# Editing a nanobody against a UxaA family hydrolase

The starting design was a nanobody that met its target, a UxaA family hydrolase from Gilvimarinus, with all three CDRs and part of its framework. Every structure and outcome here came from a structure prediction model, and nothing was measured at the bench.

Target sequence: MTSLAGPLQLLLLHPADNVLISVQNLCAGTKVEVEGLCYQMVEPIPVGYKVARFDLSVGTKIMRYGVPIGSLFHPVKAGGLVHLHNLQSDYLASHTRQSVIQQNPYRSNSGE

Starting nanobody: EVQLVESGGGLVQAGGSLRLSCVASGIGANLLVMAWYRQPPGNERDWVATIRGSKTYYADSVKGRFTVSRDNAKNTLYLQMNSLEPEDTATYYCWDLIKGIWGQGTLVTVSS

The predicted pose of the binder on its target:
């Protein structure tokens, strides 16, 4: 092999992430090695999408580049797509918390 | 807000060279993990190259002909394209994998 770098299919942006980012469209069943670990796509993954590194349960915070971006409301298997069909943003959670604060009778109306 | 603007596209004869630029601007602009993609007429976007730190990755179709690089002082990503072929005709896009943003693209046409 004379290539300086092989084809890139998935990328781990940060060691704390529980998702990988697809660099290319990937068919179900495709096996990809990322930093010495092997992952198998369990469904088609479009380019630029998040792929679960592990089996992840409901309520798991999704970490992307070391930052929580939301929480799962459906479970996902390793190699499965993480997107709007199973991922809820933390903005929605913050919006729900704001509603609870506004119903507190002892709190002054200087809310967030 | 970070924006990406590509430039340097144009018409070139087969065997020629072009250098594309992608300038990142705005608060938080950086070039930590960046990629080039291309969209041939009537086709989907194809991955071309990725740069992460000192590591570079290339699609097999461009290895040895294209070189991705960056100038952090200018917040500019480059794609040096040599030995161009008519099959390289496409709109070329830069992609910030961390921020999830695309540029608007620059058209490269390679004539035989």
């Amino acid at each position: 092999m004379t290539s300086l770098a092989g084809p890139l299919q998935l990328l781990l942006l940060h060691p704390a992430d529980n998702v990988l980012i697809s660099v290319q469209n990937l068919c179900a069943g495709t096996k990809v090695e990322v930093e010495g670990l092997c992952y198998q796509m369990v469904e088609p993954i479009p380019v630029g999408y998040k792929v679960a590194r592990f089996d992840l349960s409901v309520g798991t915070k999704i970490m992307r580049y070391g930052v929580p971006i939301g929480s799962l409301f459906h479970p996902v298997k390793a190699g499965g797509l993480v997107h709007l069909h199973n991922l809820q943003s933390d903005y929605l959670a913050s919006h729900t918390r704001q509603s609870v604060i506004q119903q507190n009778p002892y709190r002054s109306n200087s809310g967030e | 807000e970070v924006q990406l603007v590509e430039s340097g596209g144009g018409l070139v004869q087969a065997g020629g060279s072009l250098r594309l630029s992608c300038v990142a601007s705005g608060i938080g602009a950086n070039l930590l993990v960046m990629a080039w993609y291309r969209q041939p007429p009537g086709n989907e976007r194809d991955w071309v190259a990725t740069i992460r730190g000192s590591k570079t990755y290339y699609a097999d179709s461009v290895k040895g002909r294209f070189t991705v690089s960056r100038d952090n002082a200018k917040n500019t990503l480059y794609l040096q394209m040599n030995s161009l072929e008519p099959e390289d005709t496409a709109t070329y896009y830069c992609w910030d994998l961390i921020k999830g943003i695309w540029g608007q693209g620059t058209l490269v046409t390679v004539s035989s």

Numbering is sequential along each chain, with no antibody scheme applied. In CDR1, Leu32 lay against target Tyr65 and Val33 against target Leu13. In CDR2, Thr50 and Tyr57 shared target Leu8. Nearby Arg52 touched target Leu11 and Leu13, hydrogen-bonded to the target backbone at Leu12 and Leu13, and formed a salt bridge with target Glu35.

From the framework, Trp47 covered target Pro7, Leu8, Val23 and Gln24, while Tyr37 met target Val47 and hydrogen-bonded to the backbone of target Val23. In CDR3, Leu97 and Ile98 made backbone hydrogen bonds to target Arg64, and Ile98 also rested on target Leu13 and Tyr65. Each candidate was made by editing the parent, meaning the best nanobody so far.

## 1. Tyr57Phe and Tyr58Phe

Together, Tyr57Phe and Tyr58Phe were predicted to weaken binding greatly. In the parent's CDR2, Tyr57 lay on target Leu8, while Tyr58 only grazed target Ala5, Gly6 and Pro7. Both rings were kept and only their hydroxyls removed, yet the model could not place the candidate confidently. The contacts did not explain so large a loss.

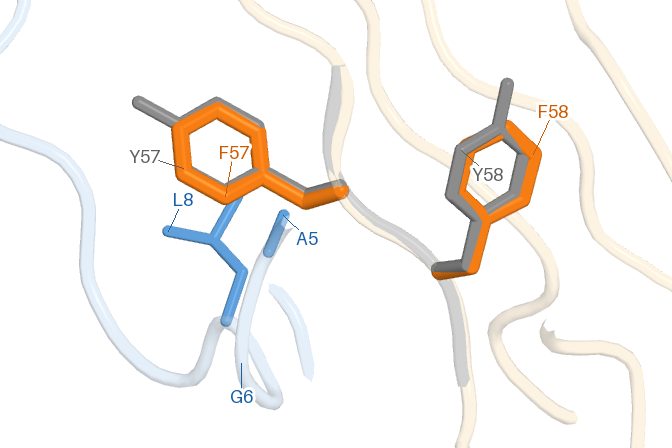
Tyr57Phe and Tyr58Phe laid onto the parent's pose, with old side chains gray, new ones orange, and target Ala5, Gly6 and Leu8 blue. The close-ups each come from a single predicted structure, whose polar contacts are dashed; the text goes by what most predictions agree on, which may be fewer bonds.

## 2. Leu32Phe and Tyr57Arg

With Leu32Phe and Tyr57Arg, computed binding went down sharply. The edits put a bulkier residue where CDR1 had met target Tyr65, and a charge where CDR2 had met the nonpolar target Leu8. No reliable pose emerged, and either edit could have been responsible.

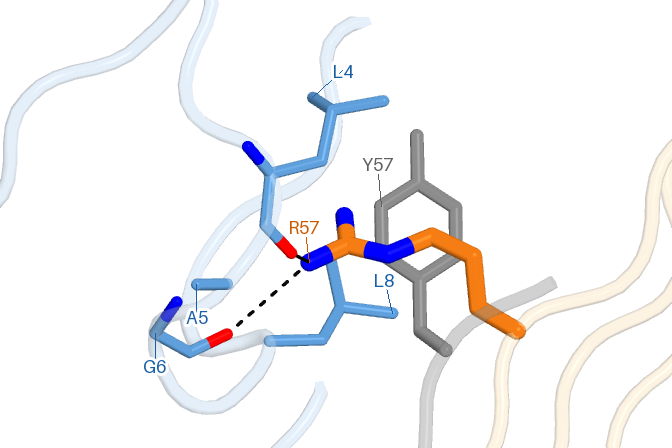
Tyr57Arg with target Leu4, Ala5, Gly6 and Leu8.

## 3. Leu32Tyr

Leu32Tyr alone was predicted to impair binding. Leucine had leaned on target Tyr65, whereas the new tyrosine found no consistent partner. Aromatic rings can stack well, but the geometry here apparently suited an aliphatic chain better.

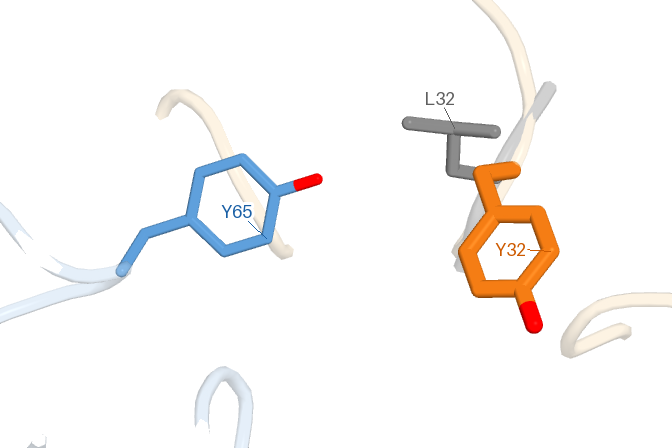
Leu32Tyr with target Tyr65.

## 4. Tyr57Gly

The Tyr57Gly candidate was far less likely to bind, by the model. Glycine removed the ring that had covered target Leu8, and the pose became uncertain. Lost packing and a more flexible CDR2 backbone were both plausible causes.

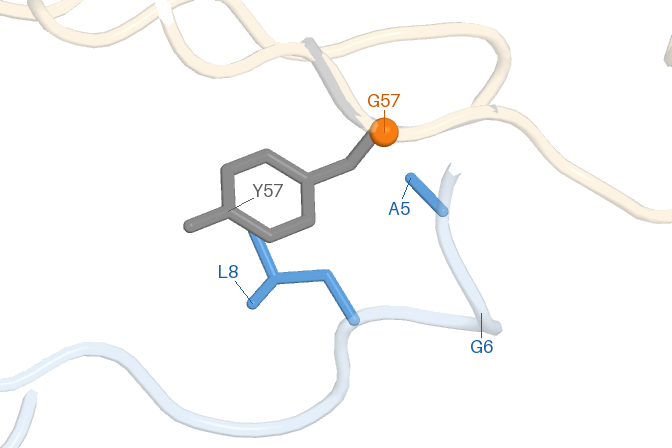
Tyr57Gly laid onto the parent's pose, with target Ala5, Gly6 and Leu8.

## 5. Leu32Gly

Leu32Gly was predicted to be severely damaging. No side chain remained at this position to meet target Tyr65, and the model found no convincing placement. Since glycine fared worse than tyrosine, a side chain here may also have helped CDR1 hold its shape.

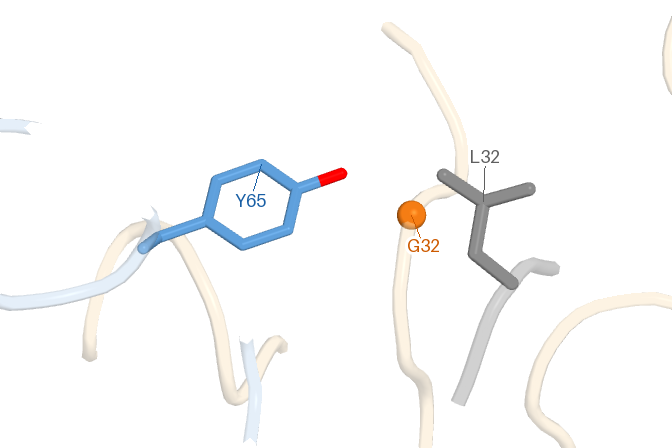
Leu32Gly with target Tyr65.

## 6. Leu97Tyr

Leu97Tyr, in CDR3, was predicted to strengthen binding, and this candidate replaced the starting design as parent. Leucine had offered only its backbone hydrogen bond to target Arg64. Tyrosine kept that bond and also reached target Leu11, Ile21 and Val23. Its broad ring probably covered a hydrophobic patch that leucine had left underused.

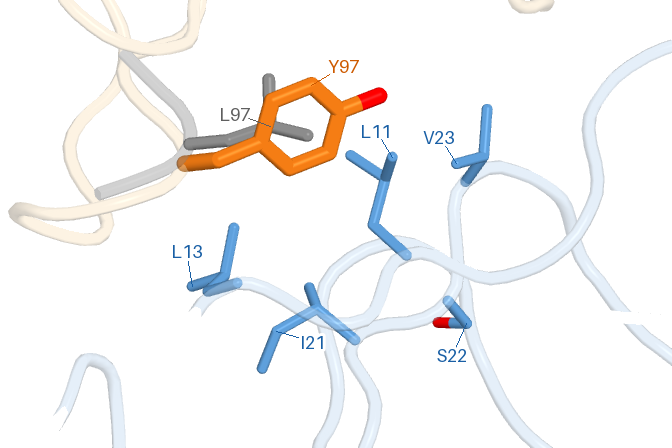
Leu97Tyr with target Leu11, Leu13, Ile21, Ser22 and Val23.

## 7. Val33Ala, Arg52Lys and Tyr58Glu

When Val33Ala, Arg52Lys and Tyr58Glu were combined, computed binding went up, and all three were carried forward. The smaller Ala33 only brushed target Leu13. Lys52 lay along target Leu11 and Leu13, in place of arginine's hydrogen bonds to the target backbone at Leu12 and Leu13. Binder position 58 had no lasting contact before or after.

The pose shifted, and binder Tyr97 gained contact with target Leu13. Trimming the side chains around that leucine may have made room for the ring, but no single edit could be credited.

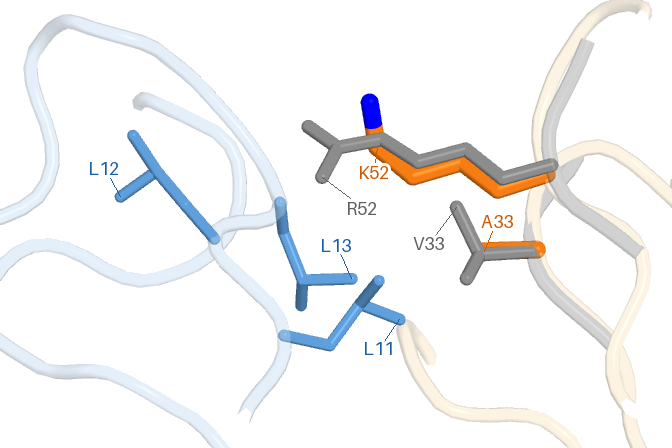
Arg52Lys and Val33Ala with target Leu11, Leu12 and Leu13, the old binder laid onto the new pose.

## 8. Leu32Lys and Thr56Leu

The pair Leu32Lys and Thr56Leu was predicted to improve binding, making this candidate the parent. Lys32 kept the contact with target Tyr65, plausibly because lysine can lay its methylenes along a ring and offer it a positive charge. In CDR2, neither Thr56 nor Leu56 engaged the target steadily. The pose moved again, and the contacts did not reveal which edit mattered.

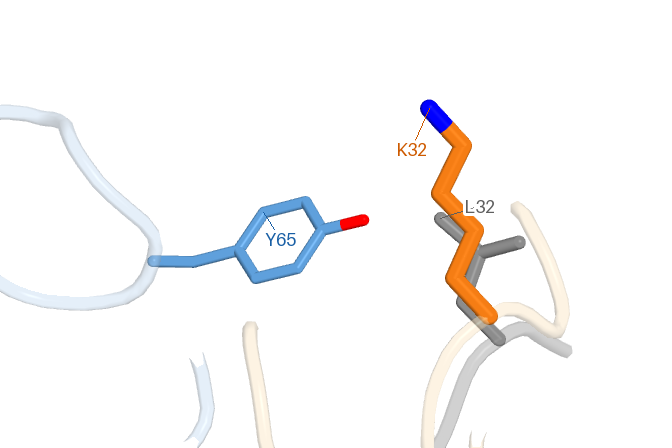
Leu32Lys with target Tyr65.

## 9. Lys32Arg, Thr50Asn and Tyr57Met

Lys32Arg, Thr50Asn and Tyr57Met left the nanobody much less likely to bind, by the model. Lys32 had touched target Tyr65, and both Thr50 and Tyr57 had touched target Leu8. Changing two partners of that leucine, one to a more polar amide, may have undone the packing, but without a dependable pose this remained a guess.

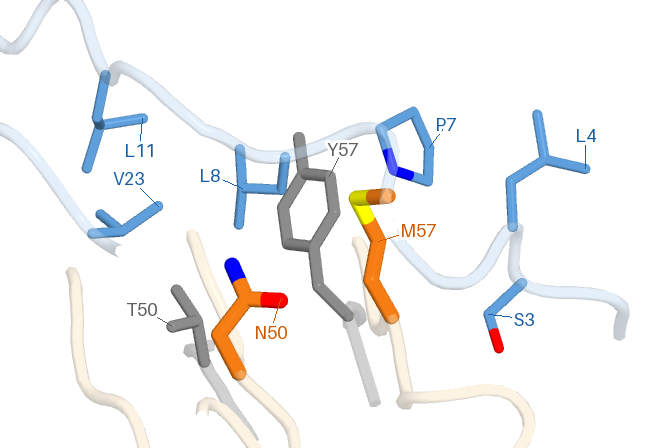
Tyr57Met and Thr50Asn with target residues including Pro7, Leu8, Leu11 and Val23.

## 10. Tyr97His

Tyr97His was predicted to impair binding severely. The parent's tyrosine spanned target Leu11, Leu13, Ile21 and Val23, while the histidine candidate could not be positioned reliably. A smaller, more polar ring seemed a poor match for that greasy surface.

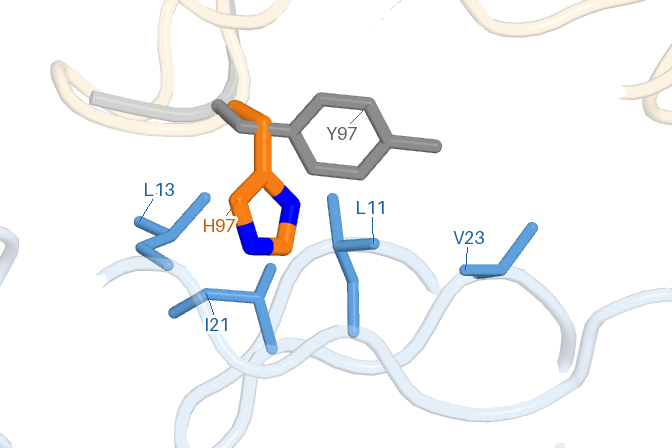
Tyr97His laid onto the parent's pose, with target Leu11, Leu13, Ile21 and Val23.

## 11. Tyr97Asp

With Tyr97Asp, computed binding fell steeply, and no trustworthy pose remained. Aspartate was probably too short to cover the patch beneath the tyrosine, and burying a carboxylate among aliphatic side chains is generally costly.

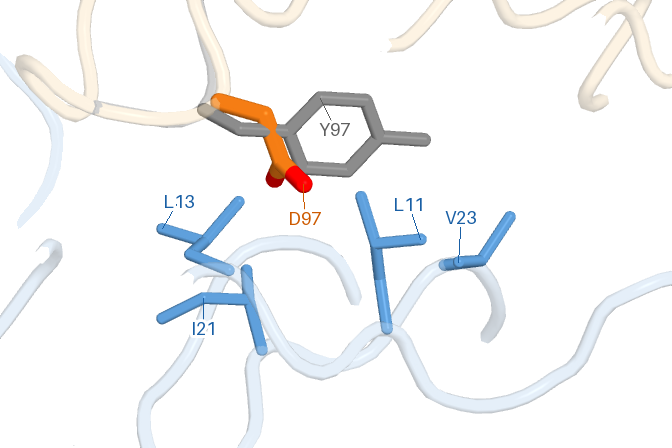
Tyr97Asp laid onto the parent's pose, with target Leu11, Leu13, Ile21 and Val23.

## 12. Leu56Asn, Tyr57Met and Gly100His

The combination of Leu56Asn, Tyr57Met and Gly100His was predicted to be highly damaging. In the parent, Leu56 had no regular partner, Tyr57 covered target Leu8, and Gly100 in CDR3 skimmed target Arg64, Asn109 and Ser110. The candidate's placement was uncertain. Losing the Tyr57 ring or crowding CDR3 could each have contributed.

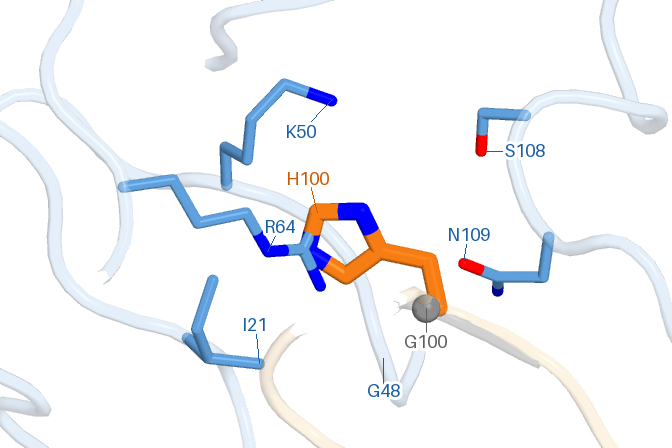
Gly100His laid onto the parent's pose, with target residues including Ile21, Arg64 and Asn109.

## 13. Gly100Asp

Gly100Asp by itself was predicted to weaken binding substantially. Aspartate settled against target Arg64, which glycine had only skimmed, and binder Trp95 and Ile98 picked up target Ile21 and Leu13, respectively. However, binder Lys32 lost target Tyr65, Lys52 lost target Leu13, and Tyr97 lost target Ile21. An acid beside an arginine looked attractive locally, but accommodating it seemed to disturb more valuable packing.

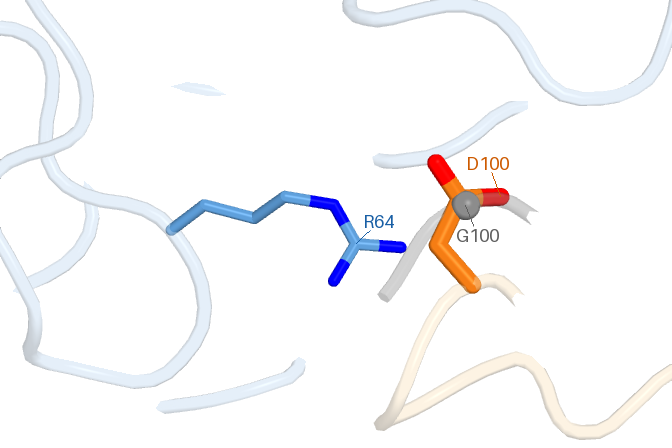
Gly100Asp with target Arg64.

## 14. Tyr97Val

Tyr97Val sent computed binding far down. Valine preserved the backbone hydrogen bond to target Arg64, but of the hydrophobic patch it reached only target Ile21. Binder Ile98 gained target Leu13, while Lys32 lost target Tyr65 and Trp47 lost target Val23. Position 97 appeared to need reach as well as hydrophobicity.

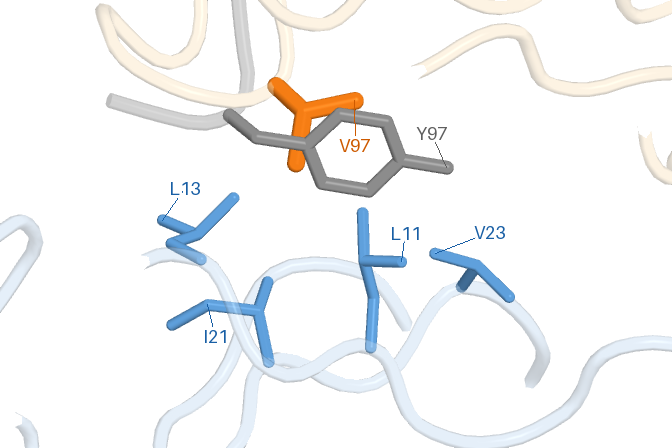
Tyr97Val with target Leu11, Leu13, Ile21 and Val23.

## 15. Tyr97Gly and Ile98Val

A candidate carrying Tyr97Gly and Ile98Val was, by the model, far less likely to bind. The edits removed the ring from the hydrophobic patch and shortened the side chain beside target Tyr65, and no clear pose resulted. Given the single edits at position 97, losing the ring might have been enough, though the share due to Ile98Val was unknown.

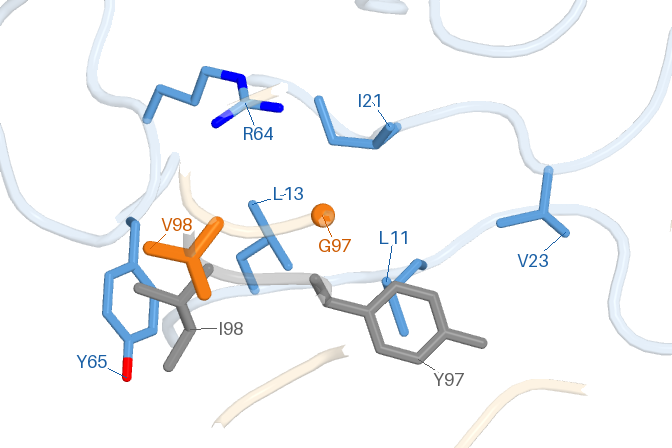
Tyr97Gly and Ile98Val with target Leu11, Leu13, Ile21, Val23, Arg64 and Tyr65.

## 16. Tyr57Leu and Gly100Asn

Tyr57Leu with Gly100Asn was predicted to impair binding greatly. One edit replaced the ring on target Leu8 with a branched chain, and the other added a side chain near target Arg64. The model did not settle on a pose. Single edits at both positions had already been costly, so either could have been the cause.

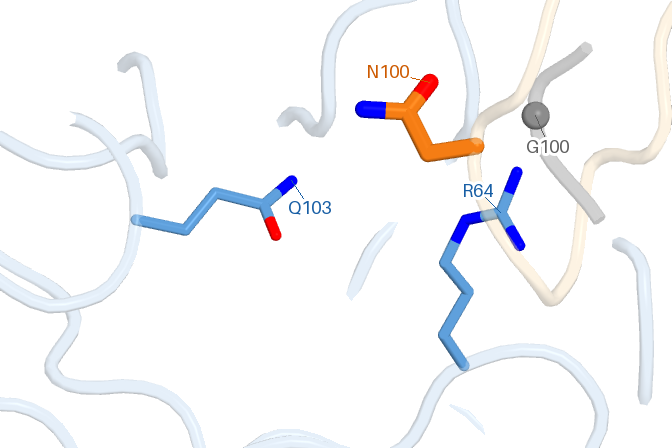
Gly100Asn with target Arg64 and Gln103.

## 17. Ile98Phe

Ile98Phe was predicted to be very damaging. Phenylalanine retained both the backbone hydrogen bond to target Arg64 and the contact with target Tyr65, which binder Ala33 now also touched. The contacts did not account for the drop, although the larger ring may have fitted less comfortably.

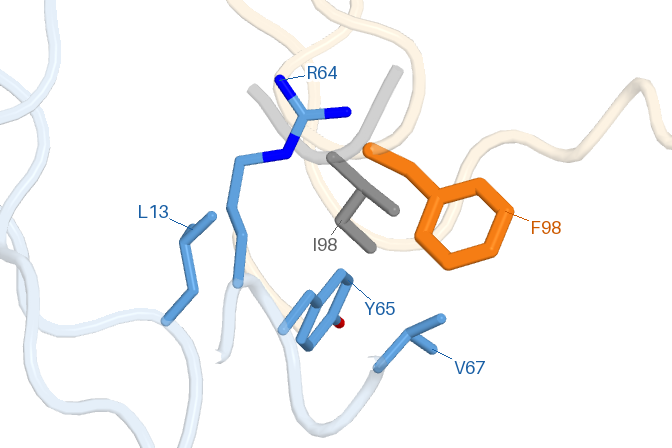
Ile98Phe with target Leu13, Arg64, Tyr65 and Val67.

## The final design and what the target wants

The best design was candidate 8, carrying Leu32Lys, Val33Ala, Arg52Lys, Thr56Leu, Tyr58Glu and Leu97Tyr. By the model it was far more likely to bind than the start, and its interface was predicted with confidence.

Final nanobody: EVQLVESGGGLVQAGGSLRLSCVASGIGANLKAMAWYRQPPGNERDWVATIKGSKLYEADSVKGRFTVSRDNAKNTLYLQMNSLEPEDTATYYCWDYIKGIWGQGTLVTVSS

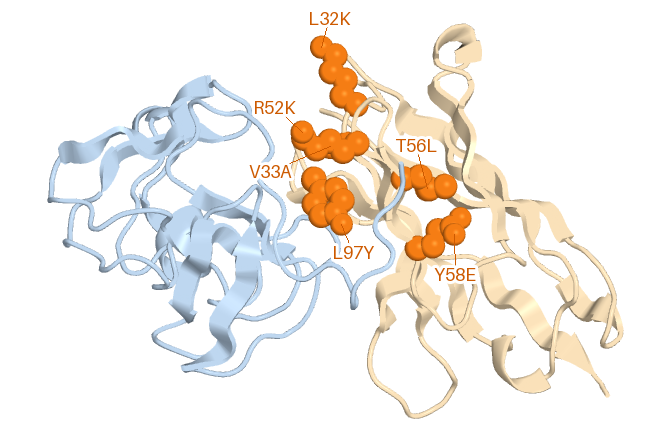
The final complex, with the target pale blue, the binder pale orange and side chains that differ from the start as orange spheres.

Most clearly, the predictions favored tyrosine at binder position 97, spread over target Leu11, Leu13, Ile21 and Val23, with backbone hydrogen bonds from positions 97 and 98 to target Arg64. Around target Tyr65 they favored isoleucine at 98 and an aliphatic stretch at 32, as in leucine or lysine. At target Leu8 they favored Tyr57, although only its replacement by glycine was tested alone.

Binder Ala33 and Lys52 were favored as part of a group with Glu58. Tyr37, Trp47, Thr50 and Trp95, the last against target Gly48, completed the modelled interface, but none was edited on its own.

The predictions argued against smaller or acidic residues at 97, glycine at 32 or 57, aromatic rings at 32 or 98, and a side chain at 100, particularly aspartate. Overall, they favored broad coverage of the target's hydrophobic surface over a new local contact gained at its expense.